The target is a bacterial protein annotated as a putative pre-16S rRNA nuclease. The site spans one face of a helix, the edge of a neighbouring strand, the loop leading into that helix and the target's N-terminal segment.

Target sequence: MYDTSVDPRSLRSIVHRRRGAAFDYGTKRIGWAVCDEYHVTITPKGMFDRRSPSLWEEILQALDQERIGFCLVGVPLRDDGTIPPVTFEIDRFSRELEERSGRPVILVDESFSSRRAVATMLEIGDRRSTRRRRGRTDEIAAALILRDFLEDAG

Starting binder, a 90-residue minibinder: MTKNEYIKNFLQIMYIFNGFSEKELAEEYEELKKIDLKSILKEIEKEKKKLKKEYEKNPDSYSPLEKTRFLGYKLALKKLKKSLKKEIKK

Predicted starting complex, target first:
């Protein structure tokens, strides 16, 4: 039995009645979104600049301000088995996030969420402006990561 | 994908999750170049079993991050195996 997908029930005590944040770690920016402790409302919150000299101060302050009790980090797993180079940085980010924040961190497969973010932008007829609003795509992807996770856990 | 690309991706997965040194990875790359695709598939299976056995020793000692890293590693190897099996059939 090799497919031991994260059992949503084994994670339930980690997320129950806690506000959550999801992070979409990209090549230049980190999109993020939050949910309330009842997991009803999901709010895209924008992005962080990976190159900011105060990146971790900004992230930790945001987690405190939003009273986040658990974090999700998306991992880009490809169907052909290739590993995007950003995956090394995601692994480091996730471990630093856990260590610095003291919050539980959960890795989730973001491949569905990234495709849905693009589909959502197409549905609102704003495909051509995706480049001009890259931060918006990142936070929408983060919001979908969170929604998909909460639906499976719920 | 080519044989060398399969080897690269397998080693990238192992580096992320096993923490091999650059020297260990270079040595493993040269060994994997010497064997055929069917043998590389067996090496991927061997690594999956080794990781599963290590995780099962003390599953309750792992944080949620460590648990989901393990599952991500397994899924990546599963996808690489699937791709390699298709290539061998060609």
């Amino acid at each position: 039995m090799y497919d031991t997908s994260v059992d949503p029930r084994s994670l339930r005590s980690i997320v129950h009645r806690r506000r959550g944040a999801a992070f979409d770690y990209g090549t230049k920016r980190i999109g993020w979104a939050v949910c309330d402790e009842y997991h009803v409302t999901i709010t895209p919150k924008g992005m962080f600049d990976r190159r900011s000299p105060s990146l971790w101060e900004e992230i930790l302050q945001a987690l405190d301000q939003e009273r986040i009790g658990f974090c999700l980090v998306g991992v880009p797993l490809r169907d052909d088995g290739t590993i995007p180079p950003v995956t090394f940085e995601i692994d480091r980010f996730s471990r630093e996030l856990e260590e610095r924040s003291g919050r539980p961190v959960i890795l989730v497969d973001e491949s569905f969420s990234s495709r849905r973010a693009v589909a959502t932008m197409l549905e609102i007829g704003d495909r051509r402006s995706t480049r001009r609003r890259r931060g918006r795509t990142d936070e929408i992807a983060a919001a979908l990561i969170l929604r998909d996770f909460l639906e499976d856990a719920g | 994908m080519t044989k060398n690309e399969y080897i690269k991706n397998f080693l990238q997965i192992m580096y992320i999750f096993n923490g091999f040194s650059e020297k260990e990875l270079a040595e493993e790359y040269e060994e994997l170049k010497k064997i055929d695709l069917k043998s590389i598939l067996k090496e991927i299976e061997k690594e999956k079993k080794k990781l599963k056995k290590e995780y099962e020793k003390n599953p309750d000692s792992y944080s949620p991050l460590e648990k989901t890293r393990f599952l991500g590693y397994k899924l990546a190897l599963k996808k690489l195996k699937k791709s390699l099996k298709k290539e061998i059939k060609k």

All structures and binding outcomes here were computational predictions, and none was measured.

In the starting model, the binder's first helix lay against target I83, T87, F88 and D91, while its fourth helix ran from target E98 and L107 to the loop at target L77 to G81. Each round edited the binder and compared the variant with the parent sequence, meaning the best design so far. Edits were carried forward only when they improved on it.

## Round 1

The edits I16->V, P64->A, T68->A and G72->A scored below the parent sequence, and the variant could not be placed confidently on the target. In the parent, binder I16 had rested on target T87, F88 and D91, P64 on target I14, and T68 had hydrogen-bonded to the backbone of target L107. Trimming these side chains may have cost both packing and a hydroxyl, though no single edit could be blamed.

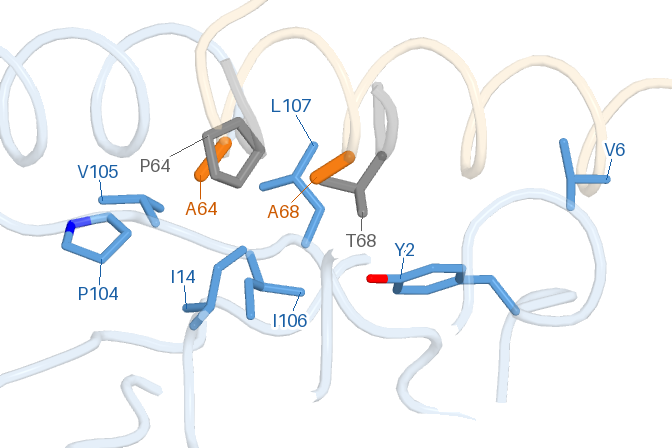
T68->A and P64->A near target I14, I106 and L107, with old side chains in gray, new ones in orange and target residues in blue. The close-ups each come from a single predicted structure, whose polar contacts are dashed; the discussion ignores those that don't recur across predictions.

## Round 2

Together, N9->I, Q12->W, I16->S and S83->R were predicted to destabilize the complex severely. No reliable binding mode emerged. Binder N9 had hydrogen-bonded to the backbone of target I83, which an isoleucine side chain cannot do. Binder Q12 and I16 had both touched target F88, so a bulky tryptophan and a small polar serine may each have fitted poorly there.

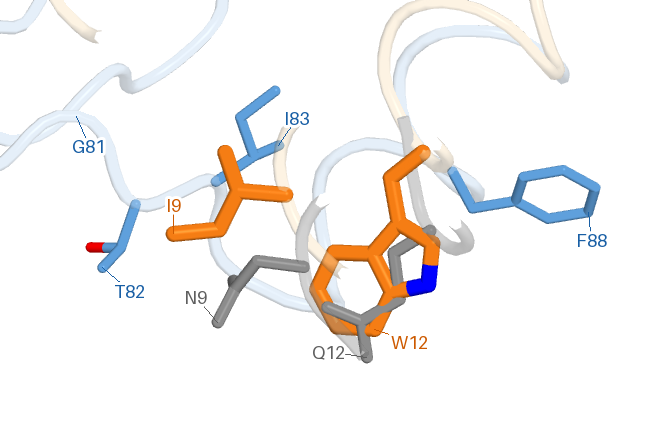
Q12->W and N9->I with target T82, I83 and F88.

## Round 3

A variant carrying K48->Q, L65->K, L71->V and K78->H scored far below the parent sequence, and its position on the target was uncertain. Binder L65 had nestled among target S94, R95, E98, V105 and L107, with a backbone-to-backbone hydrogen bond to V105. Partly burying a charge there was a plausible cost, as was shortening binder L71 against target V6.

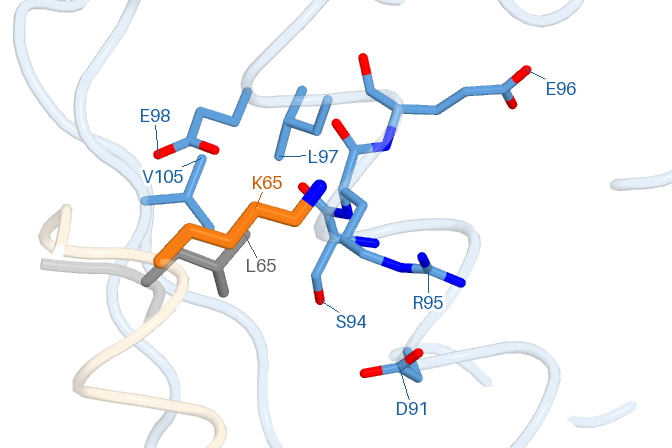
L65->K overlaid on the parent's pose, among target S94, R95, E98 and V105.

## Round 4

On its own, T68->M was predicted to destabilize the complex greatly, leaving no dependable pose. Threonine had both packed against target L107 and hydrogen-bonded to its backbone. Methionine is longer and lacks the hydroxyl, so the result suggested that this strand edge suited a compact hydrogen-bonding partner.

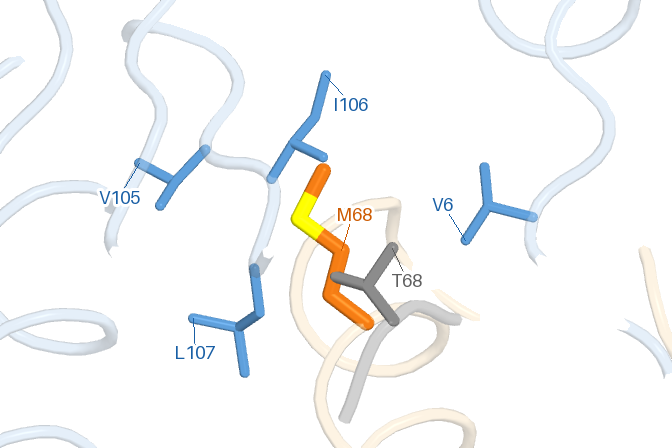
T68->M overlaid on the parent's pose, beside target V105, I106 and L107.

## Round 5

With I13->T, S63->T, L65->F and K79->R, the design scored well below the parent sequence and could not be docked with confidence. All four edits touched the interface. Besides the contacts of L65, binder I13 had packed on target I83, S63 had hydrogen-bonded to target E98, and K79 had formed a salt bridge with target D79. Even fairly conservative edits may have added up to a poor fit.

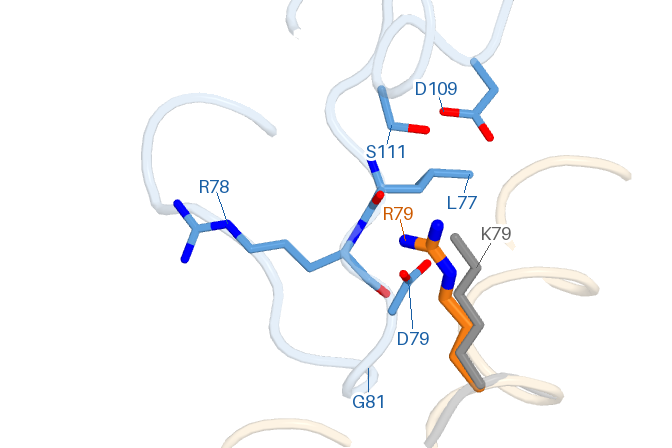
K79->R overlaid on the parent's pose, near target L77, R78 and D79.

## Round 6

The set K48->R, L65->A, T68->D and L80->V scored far below the parent sequence, with no trustworthy model of the complex. Alanine could hardly fill the space binder L65 had occupied. Aspartate, normally unable to donate a hydrogen bond, was probably a poor stand-in for binder T68 beside target L107. Either could have contributed.

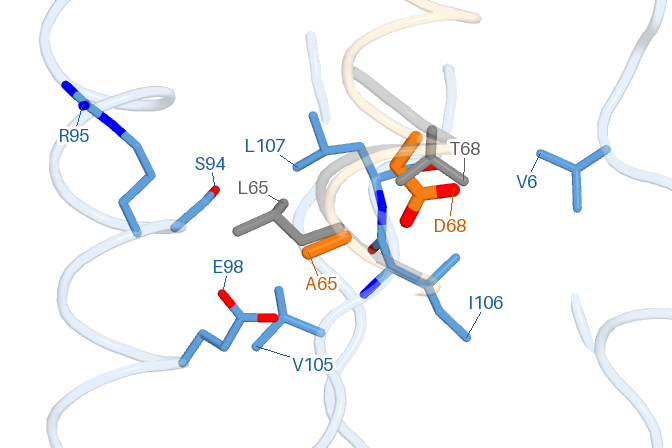
T68->D and L65->A overlaid on the parent's pose, with target E98, V105 and L107.

## Round 7

The single edit L65->E was predicted to destabilize the complex sharply. The variant had no well-defined pose. Although target R95 offered a positive charge nearby, leucine had also touched the nonpolar target V105 and L107 and the acidic target E98. A carboxylate there would probably lose water and face repulsion.

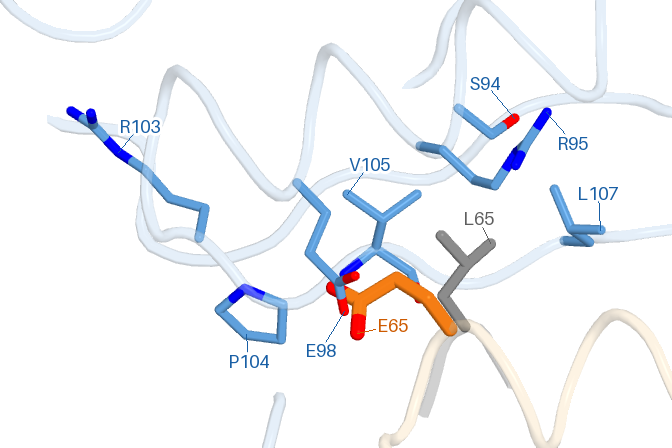
L65->E overlaid on the parent's pose, among target R95, E98, V105 and L107.

## Round 8

Combining K48->G, L65->F, K74->D and K78->R gave a design that scored below the parent sequence. Binder F65 kept all of leucine's partners and the backbone hydrogen bond, so the ring could be accommodated and was unlikely to explain round 5 alone. Binder R78 grazed target D3 and T4, Y73 reached target T87, and I16 lost its contact with T87. These shifts did not clearly explain the drop.

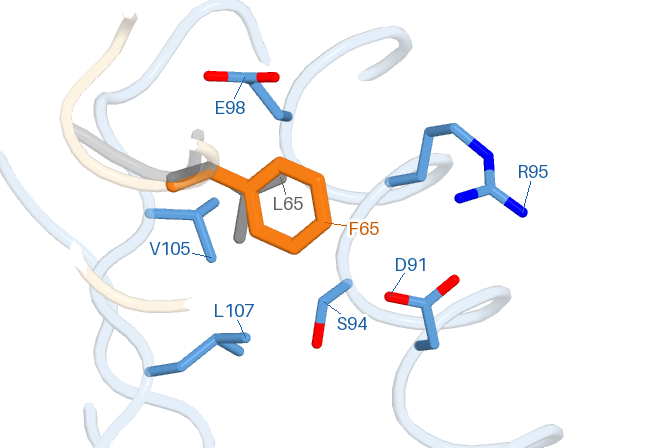
L65->F among target S94, R95, E98, V105 and L107.

## Round 9

K52->R scored about level with the parent sequence and was not kept. Neither side chain made a steady contact with the target, and the charge was unchanged. Elsewhere, binder L71 and K74 picked up contacts with target D3, including a salt bridge from K74, without apparent benefit.

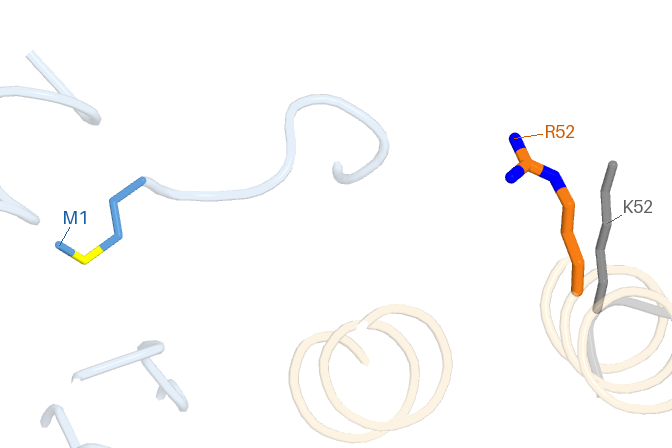
K52->R shown with target M1.

## Round 10

Y15->E, K52->R, K74->Q and K79->Q were together predicted to stabilize the complex, and the variant became the parent sequence. Binder E15 still lay against target F88, while positions 52 and 74 had no steady target partner. Binder Q79 stayed against target D79 but gave up lysine's salt bridge and its hydrogen bond to the backbone of target L77. The contacts did not explain the gain, though they showed that those two bonds were dispensable here.

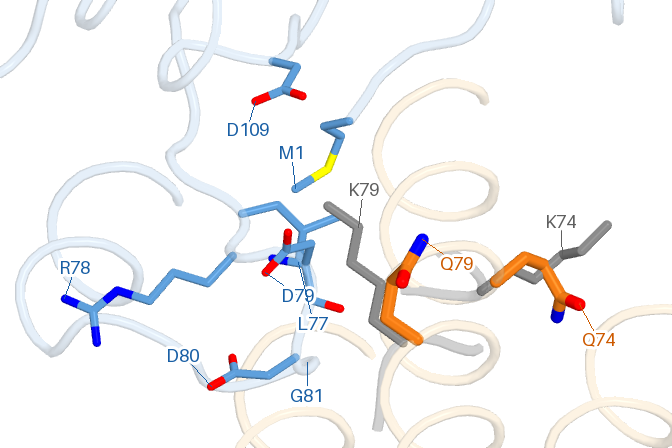
K79->Q and K74->Q with target M1, L77, D79 and D109.

## Round 11

I16->L scored above the parent sequence and was carried forward. Leucine retained target T87, F88 and D91 and also reached target I83. Branching one carbon farther from the backbone probably let it cover this largely nonpolar patch better. Binder Y73 also gained a hydrogen bond to target D91, while T68 lost contact with target I106 and L75 with target L77.

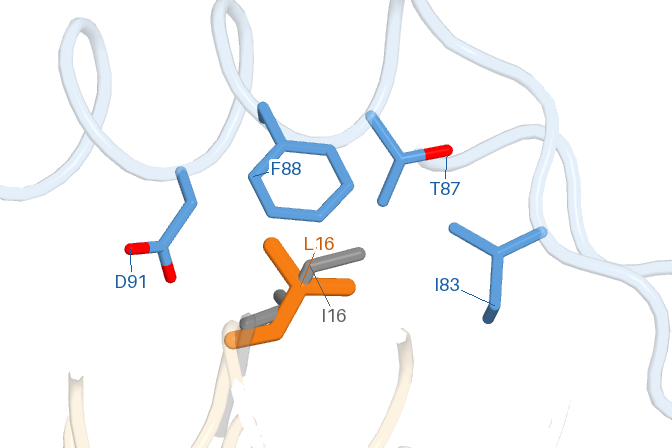
I16->L against target I83, T87, F88 and D91.

## Round 12

The edits M1->T, Q12->E, L71->I and S83->Y were predicted to destabilize the complex. Binder L71 had touched target M1, Y2 and V6, whereas isoleucine reached only V6. Binder position 1 lost target T82, and position 12 now only brushed target I83 and F88. New packing of binder Y83 on target D80 apparently did not compensate.

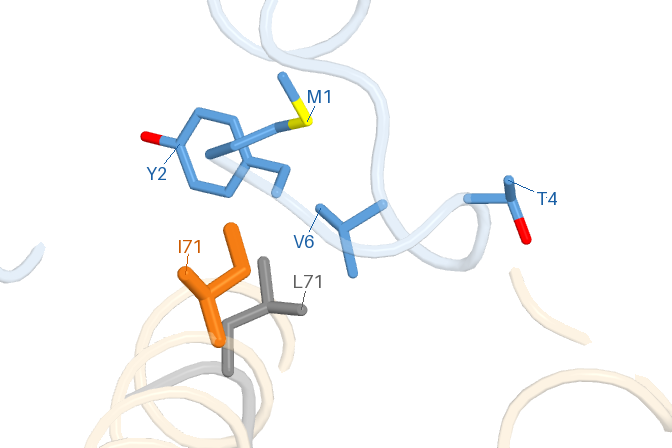
L71->I near target M1, Y2 and V6.

## Round 13

A variant with F70->Y, A76->T, Q79->A and K82->R scored above the parent sequence and replaced it. Binder T76 settled against target G81, which alanine had only skimmed, while A79 kept target D79 but lost D80. Binder Y70 and R82 made only glancing contacts. Elsewhere, binder L80 met target G81 and Y55 met target V6, although Y73 lost its hydrogen bond. A closer fit to the loop may have helped, but no edit was tested alone.

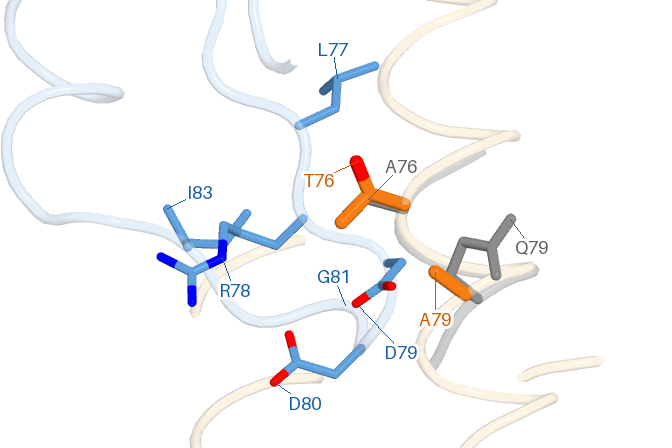
Q79->A and A76->T along the target loop containing D79, D80 and G81.

## Round 14

L65->N, L71->E, L80->A and S83->R scored far below the parent sequence, and no convincing pose was found. Three binder leucines were removed at once: L65 from beside target V105 and L107, L71 from the target's N-terminal segment, and L80 from target G81. Polar or smaller replacements probably sacrificed too much nonpolar contact.

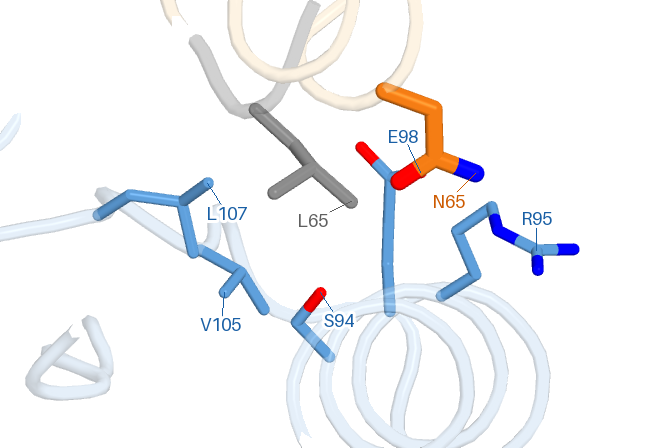
L65->N overlaid on the parent's pose, among target S94, E98, V105 and L107.

## Round 15

The combination of I13->F, L65->E, Y70->F and A79->H was predicted to destabilize the complex heavily, and its placement remained unresolved. Glutamate at binder position 65 had been enough for a similar result in round 7. Little could therefore be learned about the larger side chains facing target I83 and D79.

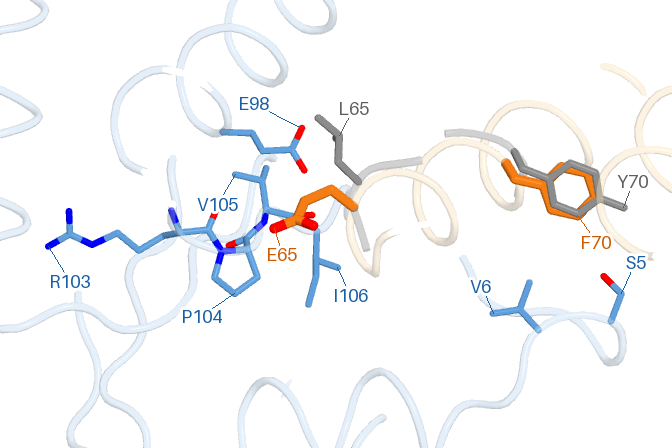
L65->E and Y70->F overlaid on the parent's pose, with target S5, V6, E98 and V105.

## Round 16

For L75->K, the predicted stability was essentially unchanged, and the parent sequence stayed. Leucine had packed on target L77, whereas lysine formed a salt bridge with target D109. Binder Y55 also lost target V6. The new ion pair seemed roughly to offset the lost packing.

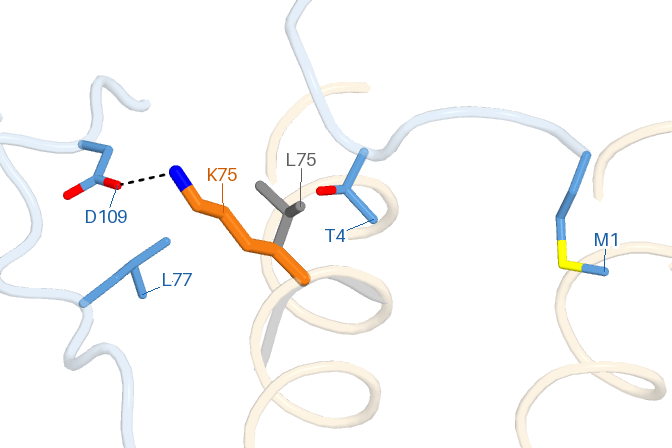
L75->K near target L77 and D109.

## Round 17

With Q12->K, P64->E, L65->M and L80->S, the design scored far below the parent sequence and lacked a credible pose. Binder P64, at the start of the fourth helix, had packed on target I14 and P104, nonpolar partners ill suited to glutamate. Methionine kept position 65 hydrophobic but made it more flexible, and serine shortened the side chain facing target G81. Their separate effects remained unknown.

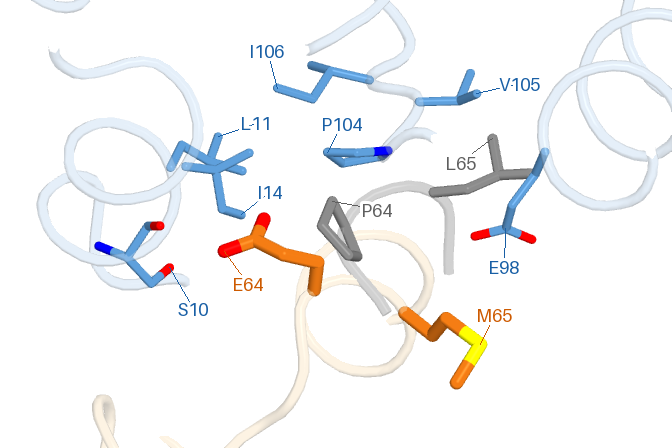
L65->M and P64->E overlaid on the parent's pose, with target I14, E98, P104 and V105.

## Round 18

Y70->H scored about the same as the parent sequence and was not adopted. Tyrosine had only grazed target S5 and V6, and histidine made no lasting contact, consistent with a peripheral position.

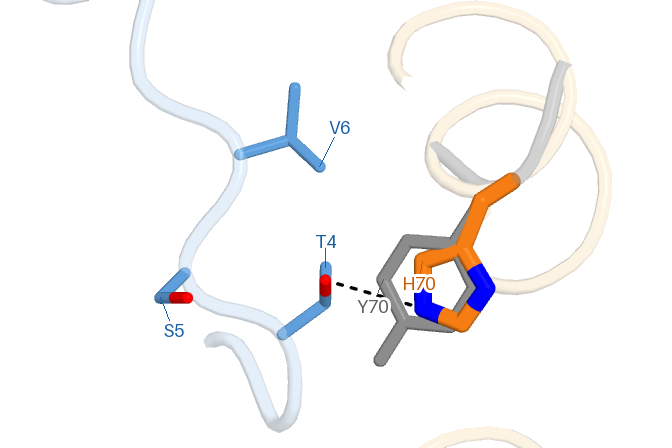
Y70->H near target T4, S5 and V6.

## The final design

The best design was the one from round 13, which scored far above the start and had a confidently predicted interface. Relative to the start, it carried Y15->E, I16->L, K52->R, F70->Y, K74->Q, A76->T, K79->A and K82->R.

Final binder: MTKNEYIKNFLQIMELFNGFSEKELAEEYEELKKIDLKSILKEIEKEKKKLRKEYEKNPDSYSPLEKTRYLGYQLTLKALKRSLKKEIKK

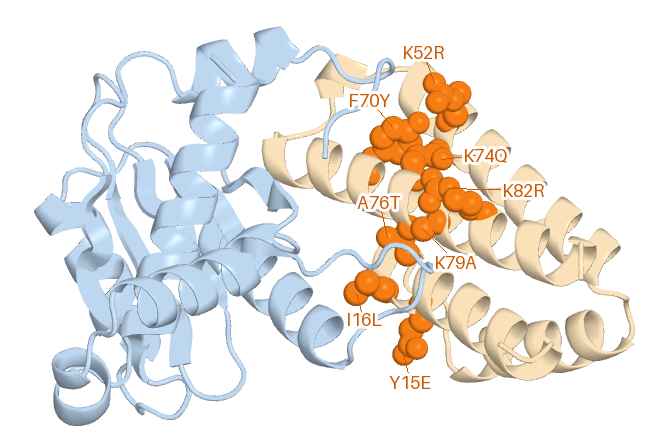
The whole final complex, with the target in pale blue, the binder in pale orange and side chains that differ from the start as orange spheres.

## What the predictions favored

Single edits gave the firmest evidence. The predictions favored leucine at binder position 65, beside target V105 and L107, and threonine at 68, hydrogen-bonded to the backbone of target L107. They also preferred leucine to isoleucine at 16, covering target I83, T87, F88 and D91.

Support for other positions came from grouped edits or modelled contacts alone. It pointed to nonpolar binder residues P64 against target I14 and P104, I13 against target I83, and L71 against the target's N-terminal segment. Along the target loop at D79 to G81, the best design used uncharged T76, A79 and L80. Binder S63 hydrogen-bonded to target E98 and R69 paired with target D91, but neither was tested alone. Binder positions 52, 70 and 75 tolerated the single edits tried.

The predictions argued against charged, polar or very small residues at binder position 65, against losing the small hydroxyl-bearing side chain at 68, and against removing several nonpolar contacts at once. Added salt bridges at the margins brought no predicted gain.